The target is an MPN domain-containing protein from Bdellovibrionales.

Target sequence: MSQIHNSHSAFNLLKSKFNPTAEEFWLLTLNSVLELTQTILISKGTLNHCPVHPRDLFRECIKANAFTFIIAHNHPSLDVTPSPEDTKLTQRLFRISKILEIPMADHIIFTDKNYFSLRENNSISWK

Starting minibinder: MKEVKDFAILLMKRYPGKSPRELARMLYYTFVANGEDPEEAISPEALKEVGLTVEDVEAVIAEQ

A model of the two together, with the target as the first chain:
């Protein structure tokens, strides 16, 4: 059983799965011992200003009996720096995750070569 | 309408001891606070189908 103990493990999993020519948002659901239970593509190729809808994401979390989750998305530009929109999305999902009692563990931005963890870089207040 | 009902059923299964007010709070933040689909998200008819009331949602809104 694959365990996701850190952002690097999540990156390694996703870099073999994603389509680098489009922006894709992925959900990784984890059980109480941090074993990966599902890897779900939740949005791709969007021109929408809000590509991730909380109800869609949390519906999948609940259906998977997720204890915690990670979201990840790639930047086709190959620059992993979070945009202001990425930061705002992360904060919104984190707030909802606390209300729904399904902790958000991280948001990872990645390319085929590297990644940026919003948690490791304190891009939002994770309190 | 059916989206709210389906989600509420999932919440009730995961949290069987949550009160109607607590469930309404979870639904509000998931559906209405997203800002993209408020017109169908929390109608009185959808609330009724899951045993919630407009009063439950109005109480959550008043907390804001």
């Amino acid at each position: 059983m694959s365990q996701i103990h850190n952002s690097h493990s999540a990156f390694n999993l996703l870099k073999s799965k994603f389509n680098p020519t489009a922006e894709e948002f992925w959900l990784l659901t984890l059980n109480s011992v941090l074993e990966l239970t599902q890897t779900i593509l939740i949005s791709k190729g969007t021109l929408n200003h809000c590509p991730v809808h909380p109800r869609d994401l949390f519906r999948e979390c609940i259906k998977a009996n997720a204890f915690t989750f990670i979201i990840a998305h790639n930047h086709p530009s190959l620059d992993v720096t979070p945009s202001p929109e990425d930061t705002k999305l992360t904060q919104r999902l984190f707030r909802i995750s606390k209300i729904l009692e399904i902790p958000m563990a991280d948001h990872i931005i990645f390319t085929d070569k590297n990644y940026f963890s919003l948690r490791e870089n304190n891009s939002i207040s994770w309190k | 309408m059916k989206e709210v009902k389906d989600f509420a059923i999932l919440l009730m299964k995961r949290y069987p001891g949550k009160s109607p007010r607590e469930l309404a709070r979870m639904l509000y933040y998931t559906f209405v606070a997203n800002g993209e689909d408020p017109e169908e998200a929390i109608s009185p008819e959808a609330l009724k189908e899951v045993g919630l009331t407009v009063e439950d949602v109005e109480a959550v809104i008043a907390e804001q």

Every structure and outcome here is a computer prediction, and none has been measured.

## Candidate 1

We begin with Lys18Phe/Glu36Asp, both in binder loops. Lys18 forms a salt bridge with the target's Glu101, while Glu36 has no consistent partner.

The candidate is predicted to bind more weakly, so the starting design remains the parent. No reliable pose emerges, so we cannot read the new contacts. Phenylalanine cannot form a salt bridge, which may matter, but the shortened acid could also contribute.

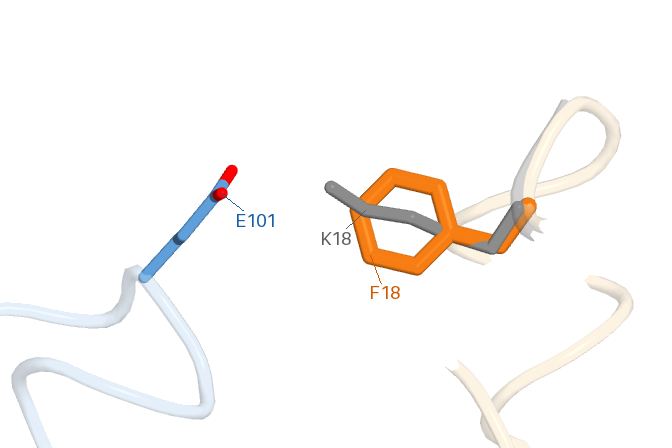
Lys18Phe beside the target's Glu101, with the old side chain in gray, the new one in orange and the target in blue. Only one of the repeated predictions is pictured each time, with dashes for its possible hydrogen bonds; a bond that most other predictions lack is treated as absent in the text.

## Candidate 2

Next is Tyr15Phe/Asn34Gly. The binder's loop residue Tyr15 lies against the target's Glu101 and hydrogen-bonds to the backbone of Leu100. Asn34, in binder helix 2, grazes the target's His53 and Pro54.

The modelled interface improves, and this becomes the parent. Phe15 keeps the Glu101 contact without the hydrogen bond, and Gly34 brushes the target's Arg92. Some packing by the binder's Glu3 and Arg14 is also lost. The hydroxyl seems dispensable, but the contacts do not explain the gain.

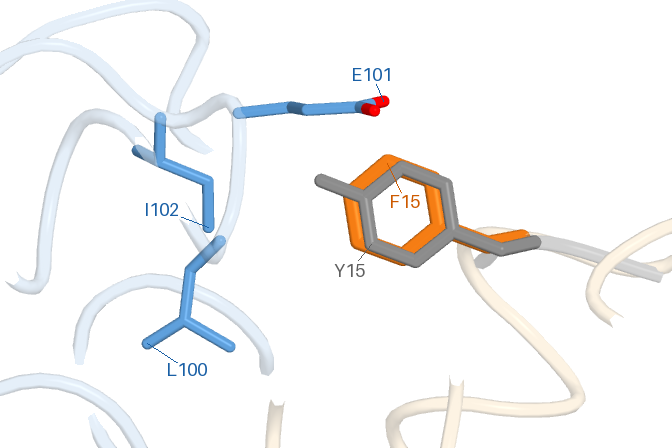
Tyr15Phe near the target's Leu100, Glu101 and Ile102.

## Candidate 3

Glu3Asp/Phe7Leu changes binder helix 1. Glu3 forms salt bridges with the target's Arg55 and Arg59, but also sits near the like-charged Asp56. Phe7 nestles against the target's Arg55, Phe58, Arg59 and Ile62.

This pair comes out behind in the prediction. Asp3 reaches only Arg59, and Leu7 merely skims Arg59 and Ile62. The binder's Glu36 also loses a hydrogen bond to the target's His53. Both replacements are smaller, so lost reach is a plausible cause.

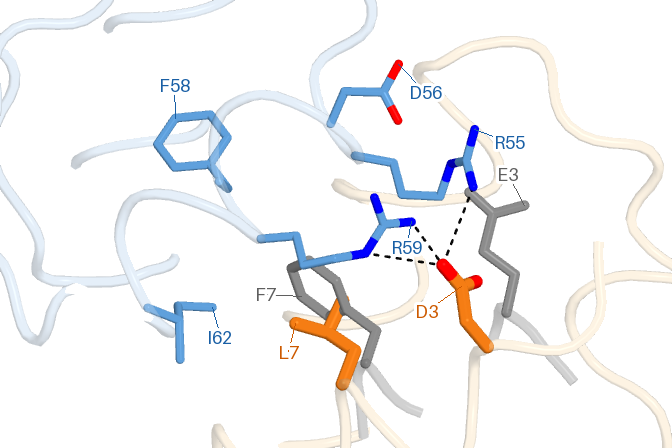
Phe7Leu and Glu3Asp with the target's Arg55, Asp56, Phe58, Arg59 and Ile62.

## Candidate 4

Now consider Phe7Met/Met26Phe. Phe7 covers the target patch from Arg55 to Ile62, and Met26, in binder helix 2, rests on the target's Leu100.

Predicted binding is much weaker. Phe26 still meets Leu100, whereas Met7 keeps the arginines but loses Phe58 and Ile62. A flexible chain probably covers this patch less well than a flat ring, though extra bulk at position 26 may also cost something.

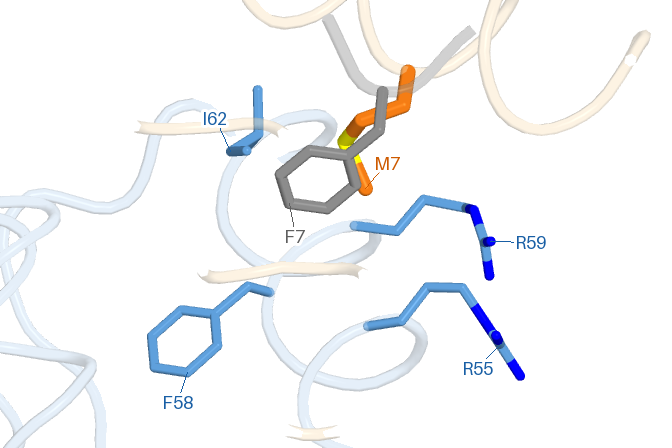
Phe7Met with the target's Arg55, Phe58, Arg59 and Ile62.

## Candidate 5

Glu3Pro/Pro20Asn alters the beginning of each of the first two binder helices. Glu3 pairs with the target's Arg55 and Arg59, close to Asp56. Pro20 makes no lasting target contact.

The candidate is predicted to bind more tightly, and both mutations carry forward. Pro3 only grazes Arg59, Asn20 stays clear, and the binder's Glu36 loses a salt bridge to Arg55. Proline often suits a helix's first turn, and it removes a negative charge near Asp56. Those effects might offset the lost bridges, but Asn20 could equally be helping.

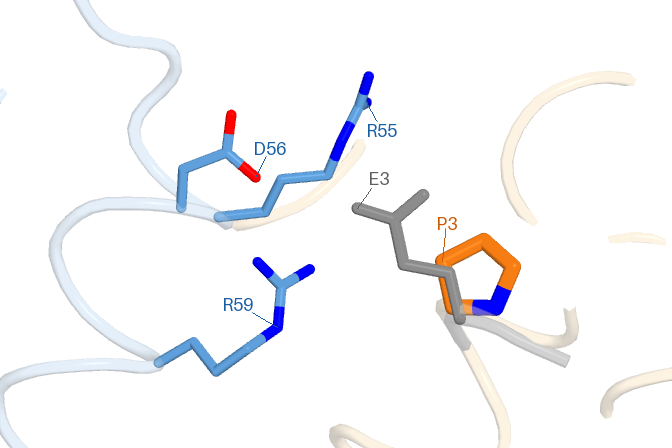
Glu3Pro near the target's Arg55, Asp56 and Arg59.

## Candidate 6

Lys2Arg/Pro38Lys changes two binder loop residues, neither in regular contact with the target.

Here the modelled interface deteriorates. The new side chains also stay off the target, while the binder's Ala33 loses contact with the target's Pro54. An indirect shift is possible, but the contacts offer no clear explanation.

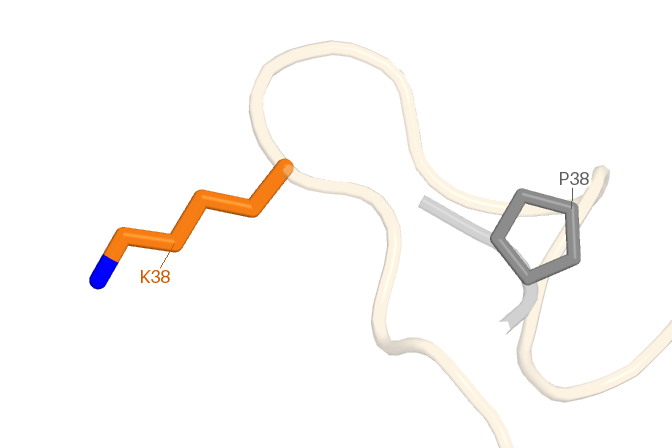
Pro38Lys, with the old binder laid onto the new pose and no target residue near enough to draw.

## Candidate 7

In Asp6Glu/Ala33Ile, both side chains grow. Asp6, in binder helix 1, has no stable partner, and Ala33, in helix 2, sits against the target's Pro54.

The prediction puts this candidate behind the parent. Glu6 brushes the target's Arg59, and Ile33 trades Pro54 for Ile96. The binder's Pro3 gains packing, and Glu36 a salt bridge, with the target's Arg55. These contacts look reasonable and leave the decline unexplained.

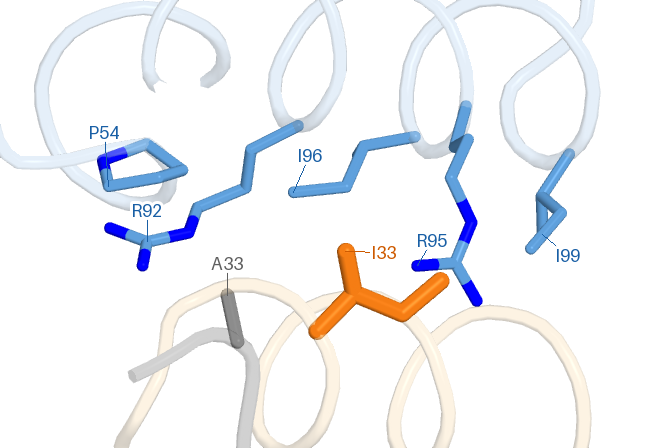
Ala33Ile among the target's Pro54, Arg92, Arg95, Ile96 and Ile99.

## Candidate 8

Phe7Val/Leu10Phe moves the aromatic ring one turn along binder helix 1. In the parent, Phe7 meets the target's Arg55, Phe58, Arg59 and Ile62, and Leu10 meets Ile62 and Lys63.

The candidate falls far behind in the prediction, with no trustworthy pose. Valine is probably too small to replace the ring, and a phenylalanine farther along apparently does not compensate.

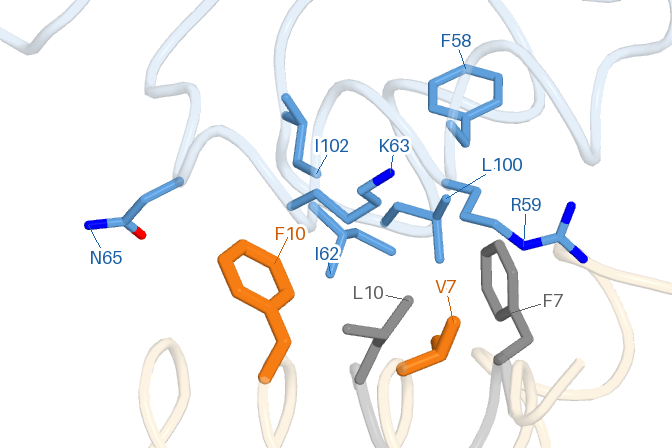
Phe7Val and Leu10Phe with target residues including Phe58, Arg59, Ile62 and Lys63.

## Candidate 9

We turn to Leu11Met/Tyr29Ala. Leu11, in binder helix 1, touches the target's Ile62. Tyr29, in helix 2, lies along the target's Arg95 and Ile99.

The modelled interface deteriorates sharply. Met11 retains Ile62, and Ala29 retains only Ile99. The binder's Glu36 gains contacts, but Phe7 slips off the target's Arg55 and Ala33 off Pro54. Removing the large ring may leave helix 2 poorly supported, though the methionine's share is unknown.

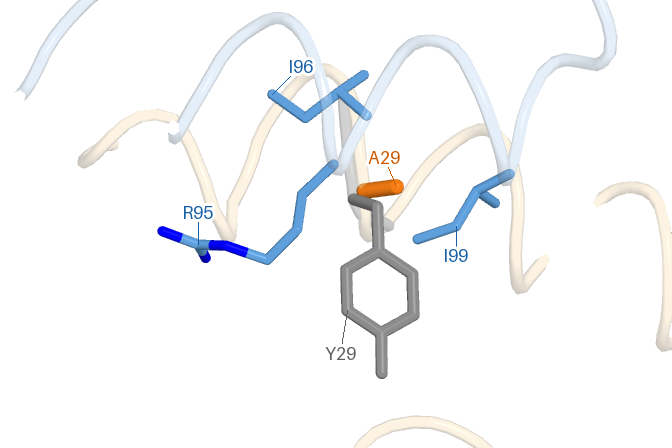
Tyr29Ala beside the target's Arg95, Ile96 and Ile99.

## Candidate 10

Phe7Val/Leu11Tyr changes two helix 1 residues that share the target's Ile62. Phe7 also reaches the target's Arg55, Phe58 and Arg59.

This design is predicted to bind far more weakly. Tyr11 keeps Ile62, but Val7 holds only Arg59. Contacts shift elsewhere too: the binder's Tyr29 gains the target's Ile96, while Arg14 loses Ile102. The poorly filled space around position 7 seems the likeliest cause.

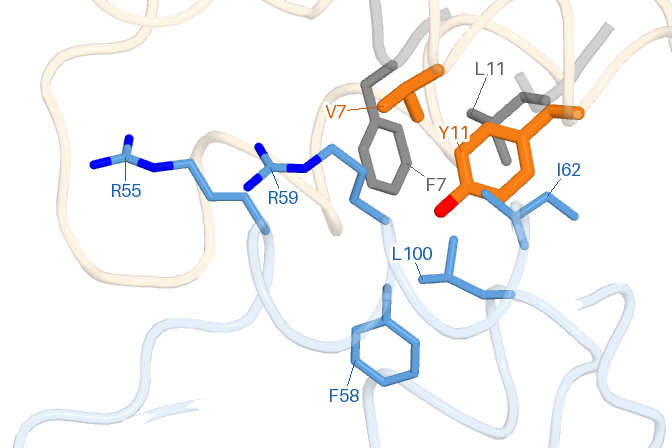
Phe7Val and Leu11Tyr with the target's Arg55, Phe58, Arg59, Ile62 and Leu100.

## Candidate 11

Ile9Asp/Ile42Leu changes a helix 1 residue and a loop residue of the binder. Neither isoleucine has a persistent target contact.

The pair comes out ahead in the prediction, giving us a new parent. Neither replacement engages the target. However, the binder's Thr30 exchanges its packing against the target's Arg55 for a backbone-to-backbone hydrogen bond, and now reaches Leu100. The mutations may act indirectly by changing how the helices settle.

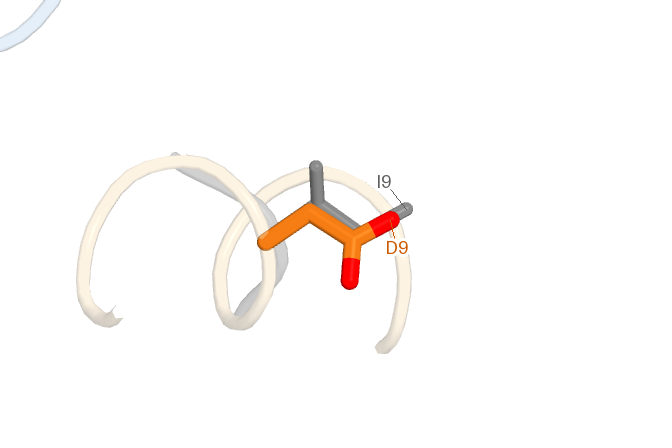
Ile9Asp, with no target residue close enough to show.

## Candidate 12

Next comes Phe7Tyr/Arg14Gln, in binder helix 1. Phe7 now contacts the target's Phe58, Arg59 and Ile62. Arg14 hydrogen-bonds to the backbone of the target's Ala66 and leans on Ile102.

Modelled binding weakens greatly. Tyr7 hydrogen-bonds to the Arg55 backbone and touches Arg55 and Arg59, but leaves Phe58 and Ile62. Gln14 switches to the target's Ile62 and Asn65. The binder's Leu11 and Phe15 lose packing as well. The hydroxyl may pull the ring out of place, or glutamine may be too short to stand in for arginine.

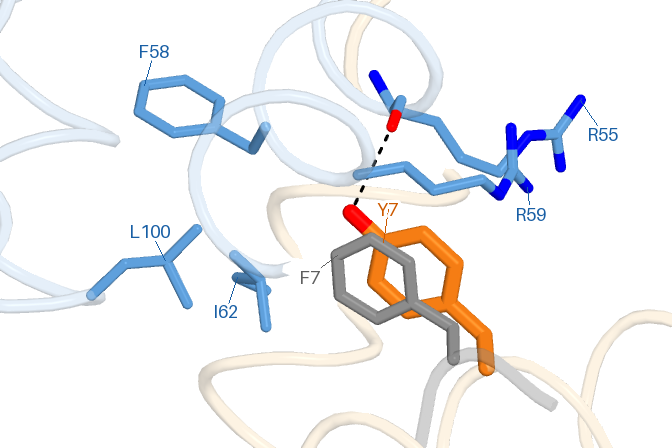
Phe7Tyr with the target's Arg55, Phe58, Arg59, Ile62 and Leu100.

## Candidate 13

In Lys18His/Tyr29Phe, the binder's Lys18 starts out paired with the target's Glu101, and Tyr29 rests against the target's Ile99.

The prediction leaves this candidate well behind, by a large margin. Phe29 keeps Ile99, but His18 scarcely reaches Glu101. Histidine is shorter and mostly uncharged, so the missing salt bridge is a likely cause, consistent with candidate 1. Losing the tyrosine hydroxyl could matter too.

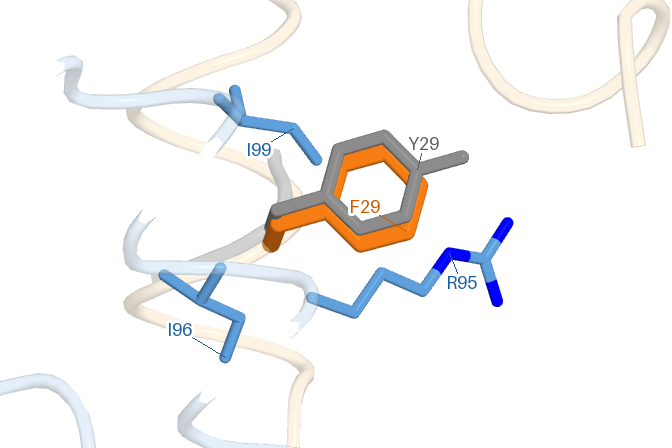
Tyr29Phe beside the target's Arg95, Ile96 and Ile99.

## Candidate 14

Phe7Ile/Pro38Lys combines a helix mutation with a loop mutation. The binder's Phe7 lies against the target's Phe58, Arg59 and Ile62, while Pro38 is off the interface.

Much weaker binding is predicted. Ile7 retains only Ile62, and Lys38 finds no partner. The binder's Arg14 and Glu36 gain polar contacts, but Thr30 loses its links to the target's Arg55 and Leu100. As with the earlier aliphatic replacements, greasiness alone seems a poor substitute for the ring's shape.

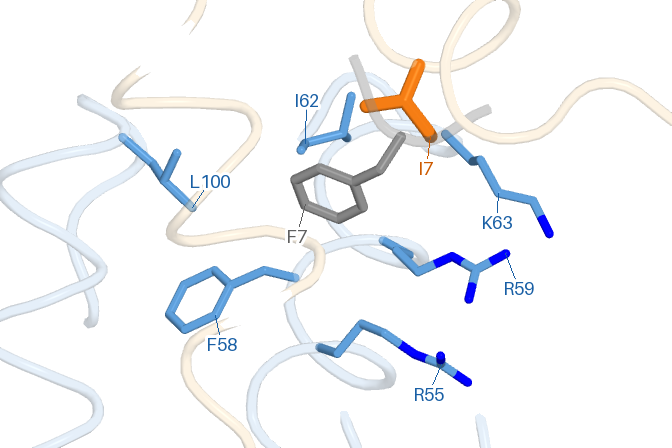
Phe7Ile with target residues including Phe58, Arg59 and Ile62.

## Candidate 15

Leu10Ala/Leu11Tyr shrinks one helix 1 residue and enlarges its neighbour. Both leucines touch the target's Ile62, and Leu10 also touches Lys63.

Predicted binding is essentially unchanged, and we keep the parent. Ala10 only skims Ile62. Tyr11 contacts Ile62 and the target's Leu100, hydrogen-bonding to the latter's backbone. The binder's Phe15 takes over the target's Ile102 from Arg14. Gains and losses may cancel. Tyr11 is tolerated here, which points toward Phe7Val as the trouble in candidate 10.

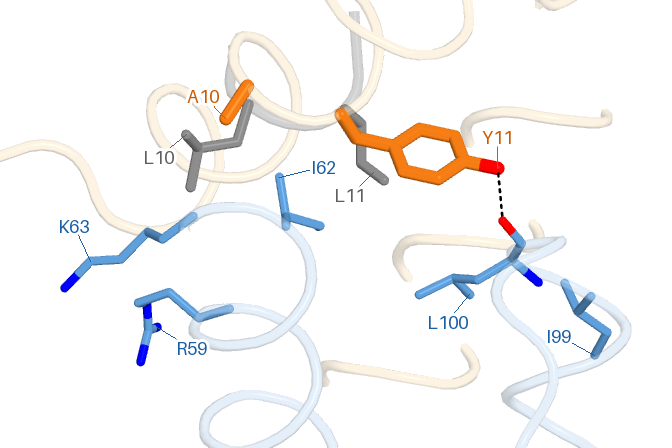
Leu11Tyr and Leu10Ala with the target's Arg59, Ile62, Lys63, Ile99 and Leu100.

## Candidate 16

Now we have Ala33Ile/Pro38Lys. The binder's Ala33 touches the target's Pro54, and Pro38 has no regular partner.

The modelled interface improves, and both mutations join the parent. Ile33 lightly brushes the target's Arg92, Arg95 and Ile96, while Lys38 stays clear. The binder's Glu36 swaps its hydrogen bond with the target's His53 for a salt bridge with Arg55. Thr30 returns to packing against Arg55, giving up its backbone bond and Leu100. Both mutations appeared earlier in candidates that fell behind, so their effect probably depends on the accompanying sequence.

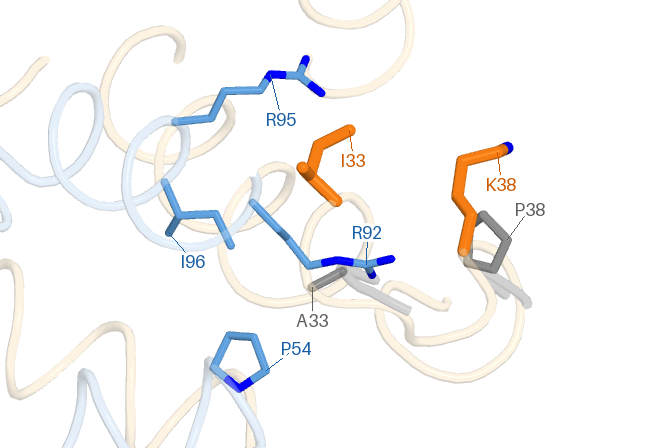
Ala33Ile and Pro38Lys with the target's Pro54, Arg92, Arg95 and Ile96.

## Candidate 17

Phe31Trp/Glu36Leu changes two binder residues that meet the target's Arg55. Phe31, in helix 2, presses against it, and Glu36 forms a salt bridge from the following loop.

This candidate is predicted to bind much more weakly. Trp31 still touches Arg55, while Leu36 contacts the target's Cys50 instead. Leucine cannot balance the arginine's charge, and the larger ring may crowd the site, but we cannot separate these effects.

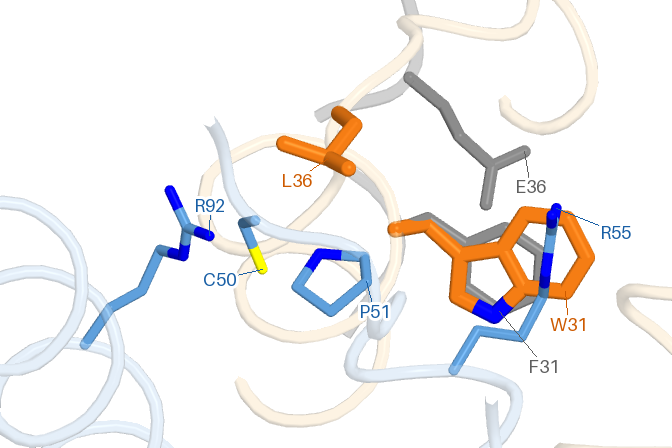
Glu36Leu and Phe31Trp near the target's Cys50, Pro51, Arg55 and Arg92, with the old binder laid onto the new pose.

## What the predictions favor

The best design overall is candidate 16, carrying Glu3Pro/Ile9Asp/Tyr15Phe/Pro20Asn/Ala33Ile/Asn34Gly/Pro38Lys/Ile42Leu. It comes out far ahead of the start in the prediction, with a confidently modelled interface.

Final sequence: MKPVKDFADLLMKRFPGKSNRELARMLYYTFVIGGEDKEEALSPEALKEVGLTVEDVEAVIAEQ

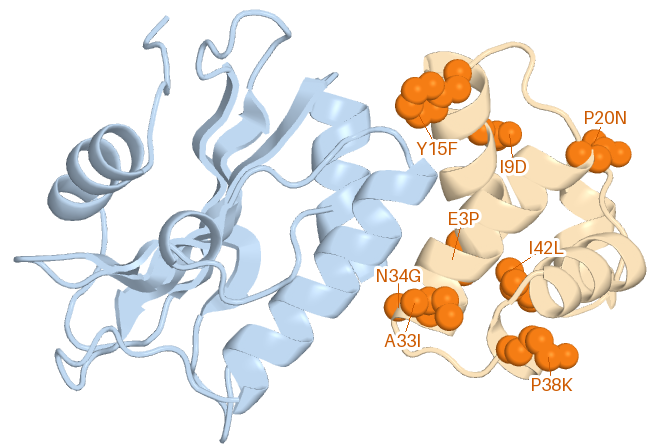
The final complex, with the target in pale blue, the binder in pale orange and the side chains that differ from the start as orange spheres.

Mutations came in pairs, so advice on any single position is an inference. Most consistently, the predictions favor phenylalanine at binder position 7, against the target's Arg55, Phe58, Arg59 and Ile62. Every candidate replacing it falls behind, even with tyrosine.

Around it, they favor hydrophobic coverage. The binder's Leu10 and Leu11 meet the target's Lys63 and Ile62, and this pair tolerates some reshaping. The binder's Phe15 and Met26 cover the target's Leu100, while Tyr29 covers Ile96 and Ile99. The target's Arg55 is surrounded by the binder's Pro3, Thr30 and Phe31.

They also favor long, charged binder side chains at the edges: Lys18 for the target's Glu101, Glu36 for Arg55, and Arg14 for the Ala66 backbone and Ile102. Avoid shortening or neutralizing these, replacing Phe7 or Tyr29, or assuming that an extra contact means tighter predicted binding.